The nanobody covered a patch near the N-terminus of its target, an acyl dehydratase from Actinoplanes. There a proline-rich loop ran into an exposed strand, with a helix on one side and another strand on the other.

Target sequence: MSSVEFPPLIRTIELPDMIAYAGATWDWHRLHYDAGYLSDHGLDRPVVDGQVFGAYLAIALRGWFGPAAVITDLSFRFRSLVFAGETIRCLGEPRRLDATTAEMDLRVEVADDGRLAVAPASATVRLP

Starting nanobody: EVQLVESGGGLVQAGGSLRLSCVASGITFDNNNMAWYRQPPGNERDWVATIYNTVTSYADSVKGRFTVSRDNAKNTLYLQMNSLEPEDTATYYCWDYDLYIWGQGTLVTVSS

Modelled complex:
């Protein structure tokens, strides 16, 4: 039980994914898409919206525990910028895991260099 | 219909090697997030290894001994298992994180 390991969710975040997220949330900050704005600020690729990592962590949790599991709490702190085209790993370790409840410590790493995009993060999941 | 079919299991002596295959049908592999799990007799399934594109991750118990890879031309996921130990005895399953589907499993028995 205490030695349970979970497969990381691994995703490359591409500009179309970022545009879809902006459209769904109506968050159109120019850092996420505007080449001229990025150039003026010394950046050569669009910046991923930090709120999207909540969605990826939720996807990871549902993959680990199944579609009937209910995420009752999810919190995370953004640490480092992630750019269009970069690959992330969503990682989790159980703090507590029993028949009805999982309490998870979570993080998001950038696969390329190991930097932390999100840390700390945590979730509580009610198991069916 | 989409199916994953594992093969390559069998009986092997401790210290030996095996290569498992997982062939997908009904879809073309591309960058799906795929994983290997194993279920030791009488126990729950444990994660072994994950691959997305060329990015890999491994459970601590298999690091340095197992290698996951893929061949998109053959629509096949591989698990190369070296330095096998009796504790590696299990039914091995491939799993597609993106489609939430499991293979049927292939049995690996490692004798001392």
């Amino acid at each position: 039980m205490s030695s349970v390991e979970f497969p990381p969710l691994i995703r490359t975040i591409e500009l179309p994914d970022m545009i879809a997220y902006a459209g769904a949330t109506w968050d159109w900050h120019r850092l996420h898409y505007d080449a001229g704005y990025l150039s003026d600020h010394g950046l050569d690729r669009p910046v991923v919206d930090g709120q999207v990592f909540g969605a990826y962590l939720a996807i990871a949790l549902r993959g680990w525990f199944g579609p009937a599991a209910v995420i009752t709490d999810l919190s995370f702190r953004f640490r480092s910028l992630v750019f269009a085209g970069e690959t992330i790993r969503c990682l989790g370790e159980p703090r507590r895991l029993d028949a009805t409840t999982a309490e998870m410590d979570l993080r998001v790493e950038v696969a390329d260099d190991g930097r932390l995009a999100v840390a700390p993060a945590s979730a509580t999941v009610r198991l069916p | 219909e989409v199916q994953l079919v594992e093969s390559g299991g069998g009986l092997v002596q401790a210290g030996g090697s095996l290569r498992l295959s997982c062939v997908a049908s009904g879809i073309t592999f591309d960058n799906n997030n795929m994983a290997w799990y194993r279920q030791p007799p009488g126990n729950e399934r444990d994660w072994v290894a994950t691959i997305y594109n060329t990015v890999t991750s491994y459970a601590d118990s298999v690091k340095g001994r197992f290698t996951v890879s893929r061949d998109n031309a053959k629509n096949t996921l591989y698990l190369q298992m070296n330095s096998l130990e009796p504790e590696d005895t299990a039914t091995y399953y491939c799993w597609d994180y993106d489609l939430y589907i499991w293979g049927q499993g292939t049995l690996v028995t490692v004798s001392s």

Residues are numbered sequentially along each chain, without an antibody numbering scheme. All structures and binding effects here were computed rather than measured, and may be mistaken.

In the starting model, the binder's framework residues Y37 and W47 lay against the target loop, which spanned E5 to P8. CDR1 and CDR2 met the strand from L9 to T12, and CDR3 reached the helix around G63. Each round made one mutation in the parent, the best design up to that point.

Round 1 tried Y52N in CDR2, which was predicted to be very harmful. The tyrosine had rested across the target's I10, R11 and T12, whereas the variant could not be placed reliably. Asparagine probably offered too little surface to cover that stretch of strand.

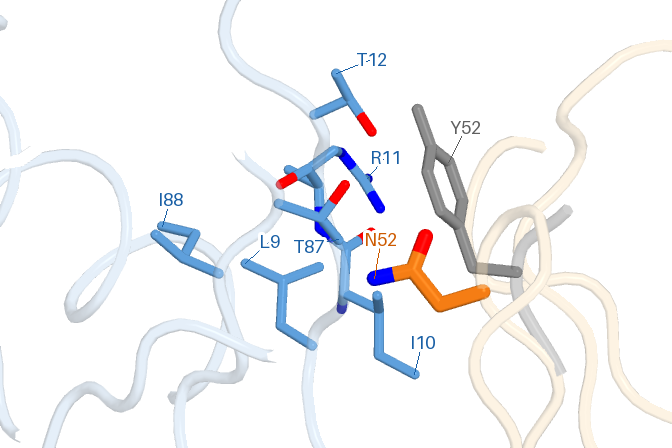
Y52N laid onto the parent's pose near target I10, R11 and T12, with the old side chain gray, the new one orange and target residues blue. The close-ups each come from a single predicted structure, whose polar contacts are dashed; the text follows the consensus of the predictions, so the two can differ.

In round 2, Y97S in CDR3 gave what was expected to be a weaker binder. The tyrosine had nestled among the target's P7, L9, G63 and W64, hydrogen bonding to W64 and the backbone of A60. With serine the pose became uncertain, perhaps because this largely nonpolar hollow was left unfilled.

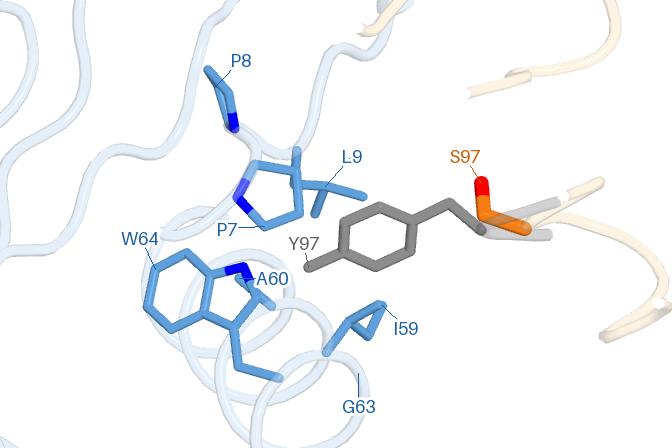
Y97S beside target P7, L9, A60, G63 and W64.

Y52R, in round 3, was predicted to do considerable harm. No dependable pose replaced the tyrosine's packing on target I10 to T12. Arginine is large, but it is flexible and would bring positive charge near the target's R11. Size alone seemed a poor substitute for the ring.

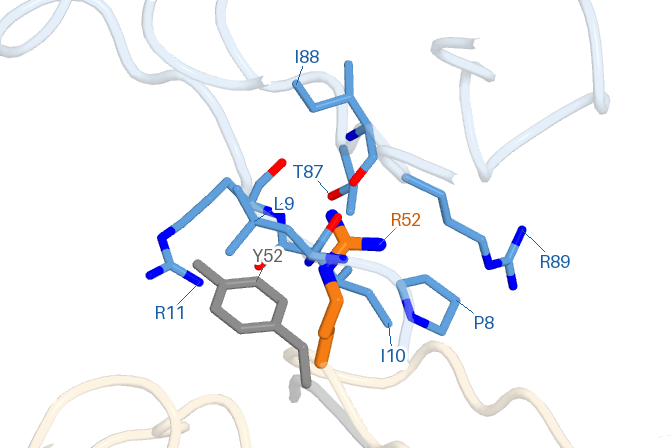
Y52R laid onto the parent's pose near target I10, R11 and R89.

Round 4 introduced S57T in CDR2, and a much weaker binder was expected. Serine had touched the target's P8 while hydrogen bonding to R89. Threonine retains a hydroxyl, yet its binding mode was unresolved, suggesting little room for the added methyl group.

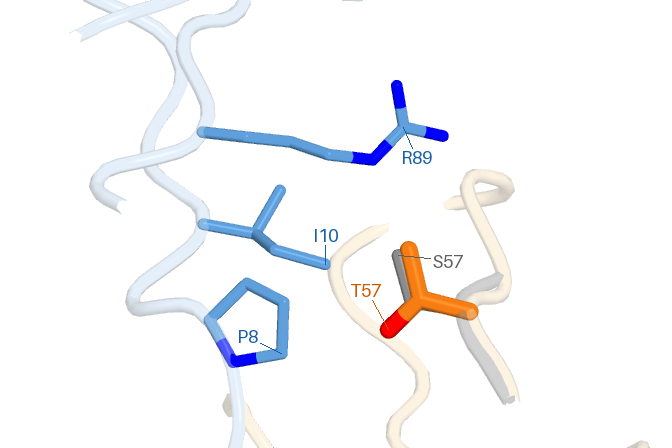
S57T laid onto the parent's pose near target P8, I10 and R89.

The CDR1 mutation N33S, in round 5, was predicted to be strongly harmful. Asparagine had hydrogen bonded to the backbone of the target's I10, and the variant found no convincing placement. Serine may have been too short to reach the strand.

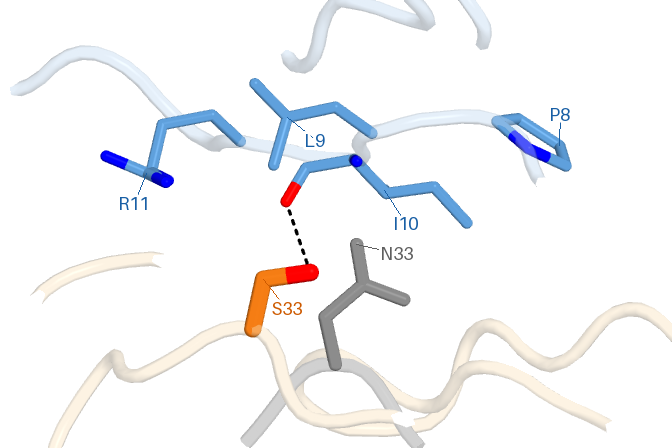
N33S beside target P8, L9, I10 and R11.

With D98E in CDR3, round 6 produced a design expected to bind more weakly. Both acids formed a salt bridge with the target's R11, but the binder's Y97 lost its hydrogen bond to target W64. The longer side chain may have preserved the charge pair at the cost of nudging CDR3.

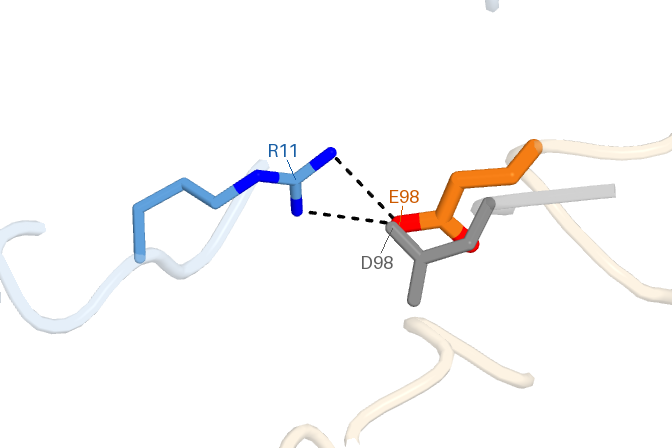
D98E beside target R11.

Round 7 tested A59N in CDR2, a change predicted to be highly harmful. Alanine had only grazed the target's E5, and the asparagine variant lacked a trustworthy pose. So slight an original contact did not explain the size of the loss.

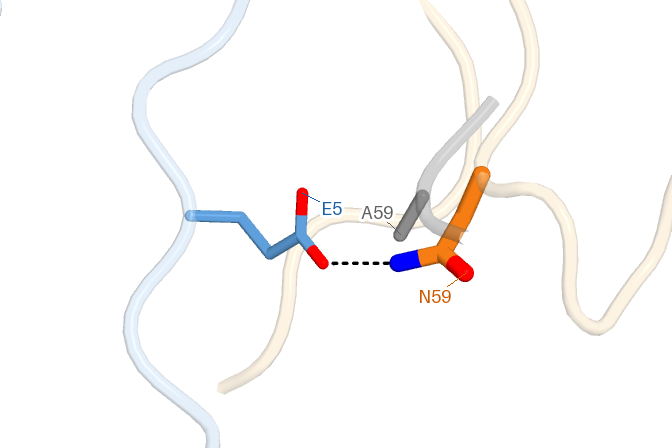
A59N beside target E5.

Y97F followed in round 8 and was predicted to be helpful. Removing the hydroxyl gave up the hydrogen bonds to target A60 and W64, but the ring still sat against P7, L9, G63 and W64, and now against A60 too. Read alongside the serine result, this suggested that the ring mattered more than the hydroxyl, which can be costly to strip of water and bury. The F97 design became the parent.

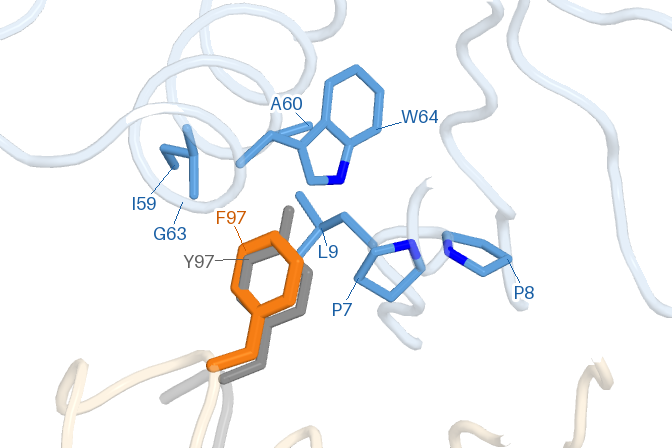
Y97F among target P7, L9, A60, G63 and W64.

In round 9, F97R was expected to make a far weaker binder. Phenylalanine had fitted between the target's L9 and the helix, while arginine left the complex poorly defined. A charge was probably unwelcome in this nonpolar site.

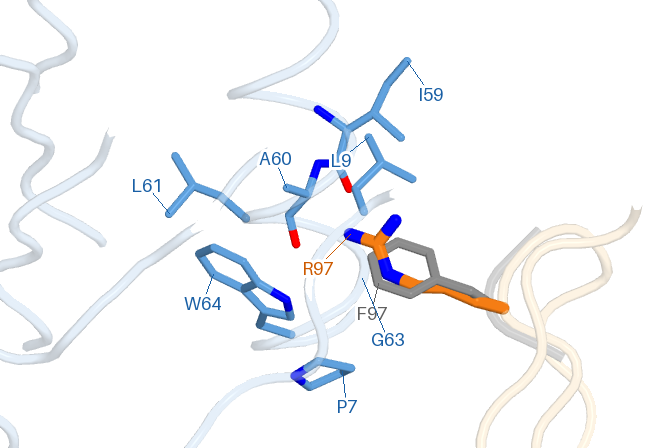
F97R laid onto the parent's pose near target L9, A60, G63 and W64.

For N33D in round 10, the prediction was severe harm. Asparagine's hydrogen bond to the target's I10 backbone gave way to an unreliable pose. Aspartate has nearly the same shape but lacks the amide NH2, so the position seemed to need a donor for a backbone carbonyl.

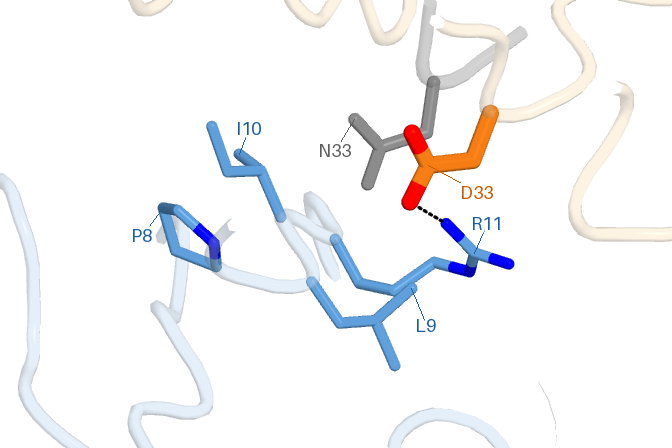
N33D beside target P8, L9, I10 and R11.

Round 11 brought S57E, expected to be a much weaker binder. Glutamate could in principle pair with the target's R89, serine's hydrogen bond partner, but no credible complex emerged. As with threonine, the space beside target P8 may have been too tight.

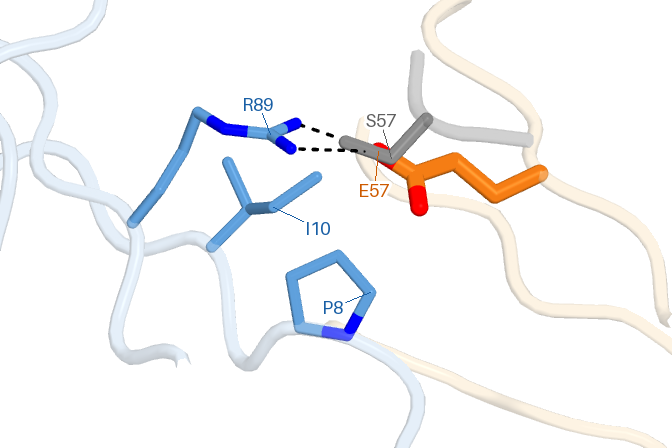
S57E beside target P8, I10 and R89.

D98L was predicted to be harmful in round 12. The salt bridge to target R11 disappeared, and the nanobody adopted another pose, with leucine against the target's R79, S80 and L81. The charge pair may therefore have helped to fix the original orientation.

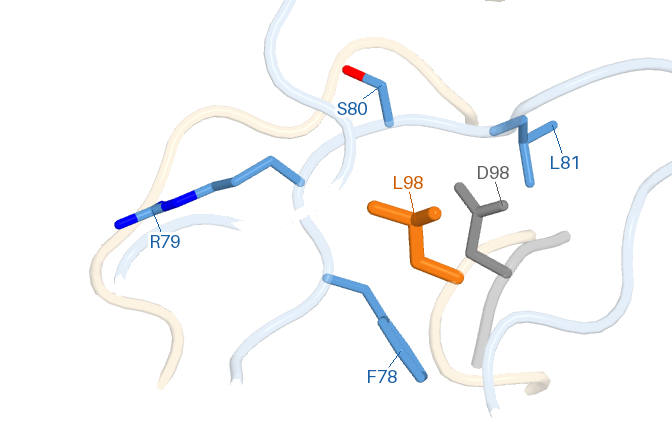
D98L near target R79, S80 and L81, with the parent laid onto the new pose.

Round 13 made T50I in CDR2, and the predicted harm was large. Threonine had leaned on the target's P8, but the isoleucine variant could not be positioned with any certainty. Extra bulk or the missing hydroxyl could have been responsible, and this mutation could not separate the two.

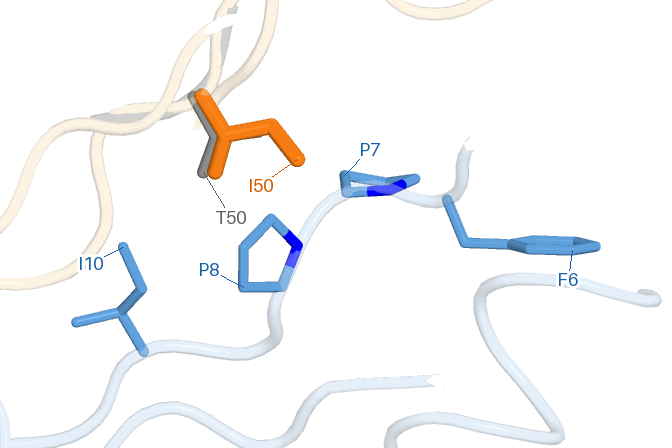
T50I laid onto the parent's pose near target P7, P8 and I10.

A weaker binder was expected from A59T in round 14. Where alanine had just brushed the target's E5, threonine hydrogen bonded to it, and the binder's Y52 gained a hydrogen bond to the backbone of target T12. These gains left the decline unexplained, although both replacements at position 59 had been larger and more polar than alanine.

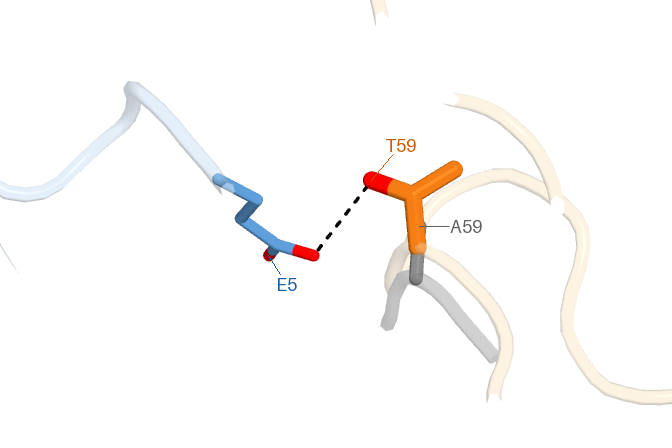
A59T beside target E5.

In round 15, N33Q was predicted to be helpful. Glutamine kept the hydrogen bond to the target's I10 backbone, added bonds to R11 and the P8 backbone, and lay along L9 and I10. Elsewhere, the binder's T50 met target P7, and its Y100 met target R62. Glutamine retained the amide that serine and aspartate lacked, and its extra methylene probably improved its reach. Q33 joined F97 in the parent.

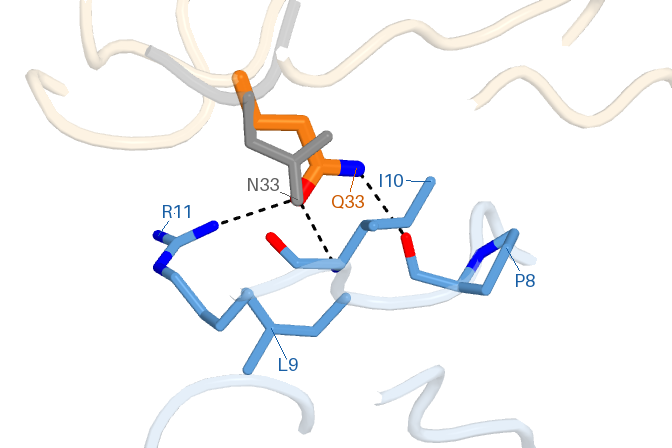
N33Q along target P8, L9, I10 and R11.

Round 16 tried Y100N in CDR3, giving what was expected to be a stronger binder. Tyrosine had pressed against the target's R62, G63 and P67 and hydrogen bonded to the G63 backbone, while asparagine merely skimmed P67. The binder's T50 also lost contact with target P8, and F97 with target P7 and W64. These losses did not account for the improvement, but N100 was carried forward.

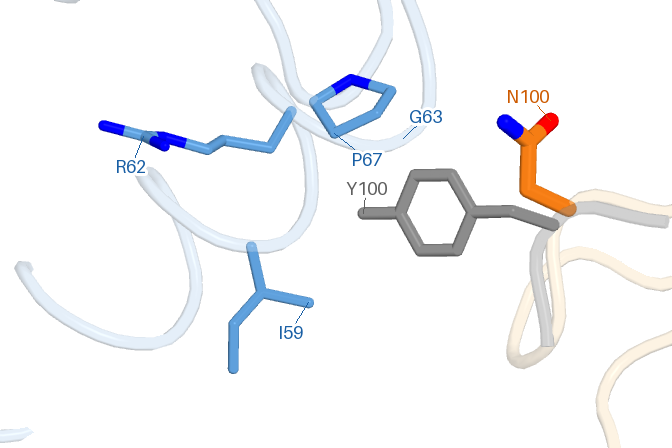
Y100N near target R62, G63 and P67.

The best design overall combined N33Q, Y97F and Y100N. It had a confidently modelled interface and was expected to be a much stronger binder than the starting nanobody.

Final nanobody: EVQLVESGGGLVQAGGSLRLSCVASGITFDNNQMAWYRQPPGNERDWVATIYNTVTSYADSVKGRFTVSRDNAKNTLYLQMNSLEPEDTATYYCWDFDLNIWGQGTLVTVSS

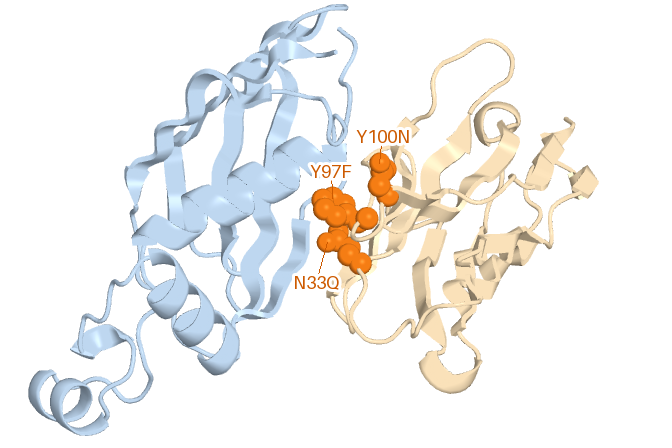
The whole final complex, with the target pale blue, the binder pale orange and the side chains at 33, 97 and 100 as orange spheres.

For this target, the predictions favored a binder that followed the exposed strand closely. That meant a long, neutral amide at binder position 33 for the backbone of target P8 and I10, tyrosine at 52 across I10 to T12, and aspartate at 98 opposite R11. Against target L9 and G63, binder position 97 did best with a nonpolar aromatic ring, while asparagine was preferred to tyrosine at 100. The binder's Y37 and W47 covered the proline-rich loop, and T56 held target R89 through its backbone, though none of these was varied.

The predictions also favored keeping the binder's T50, S57 and A59 small, since every enlargement tried there was harmful. They weighed against serine or aspartate at 33, replacing the rings at 52 and 97 with polar or charged chains, and lengthening or removing the acid at 98. Added hydrogen bonds alone were no assurance of stronger predicted binding.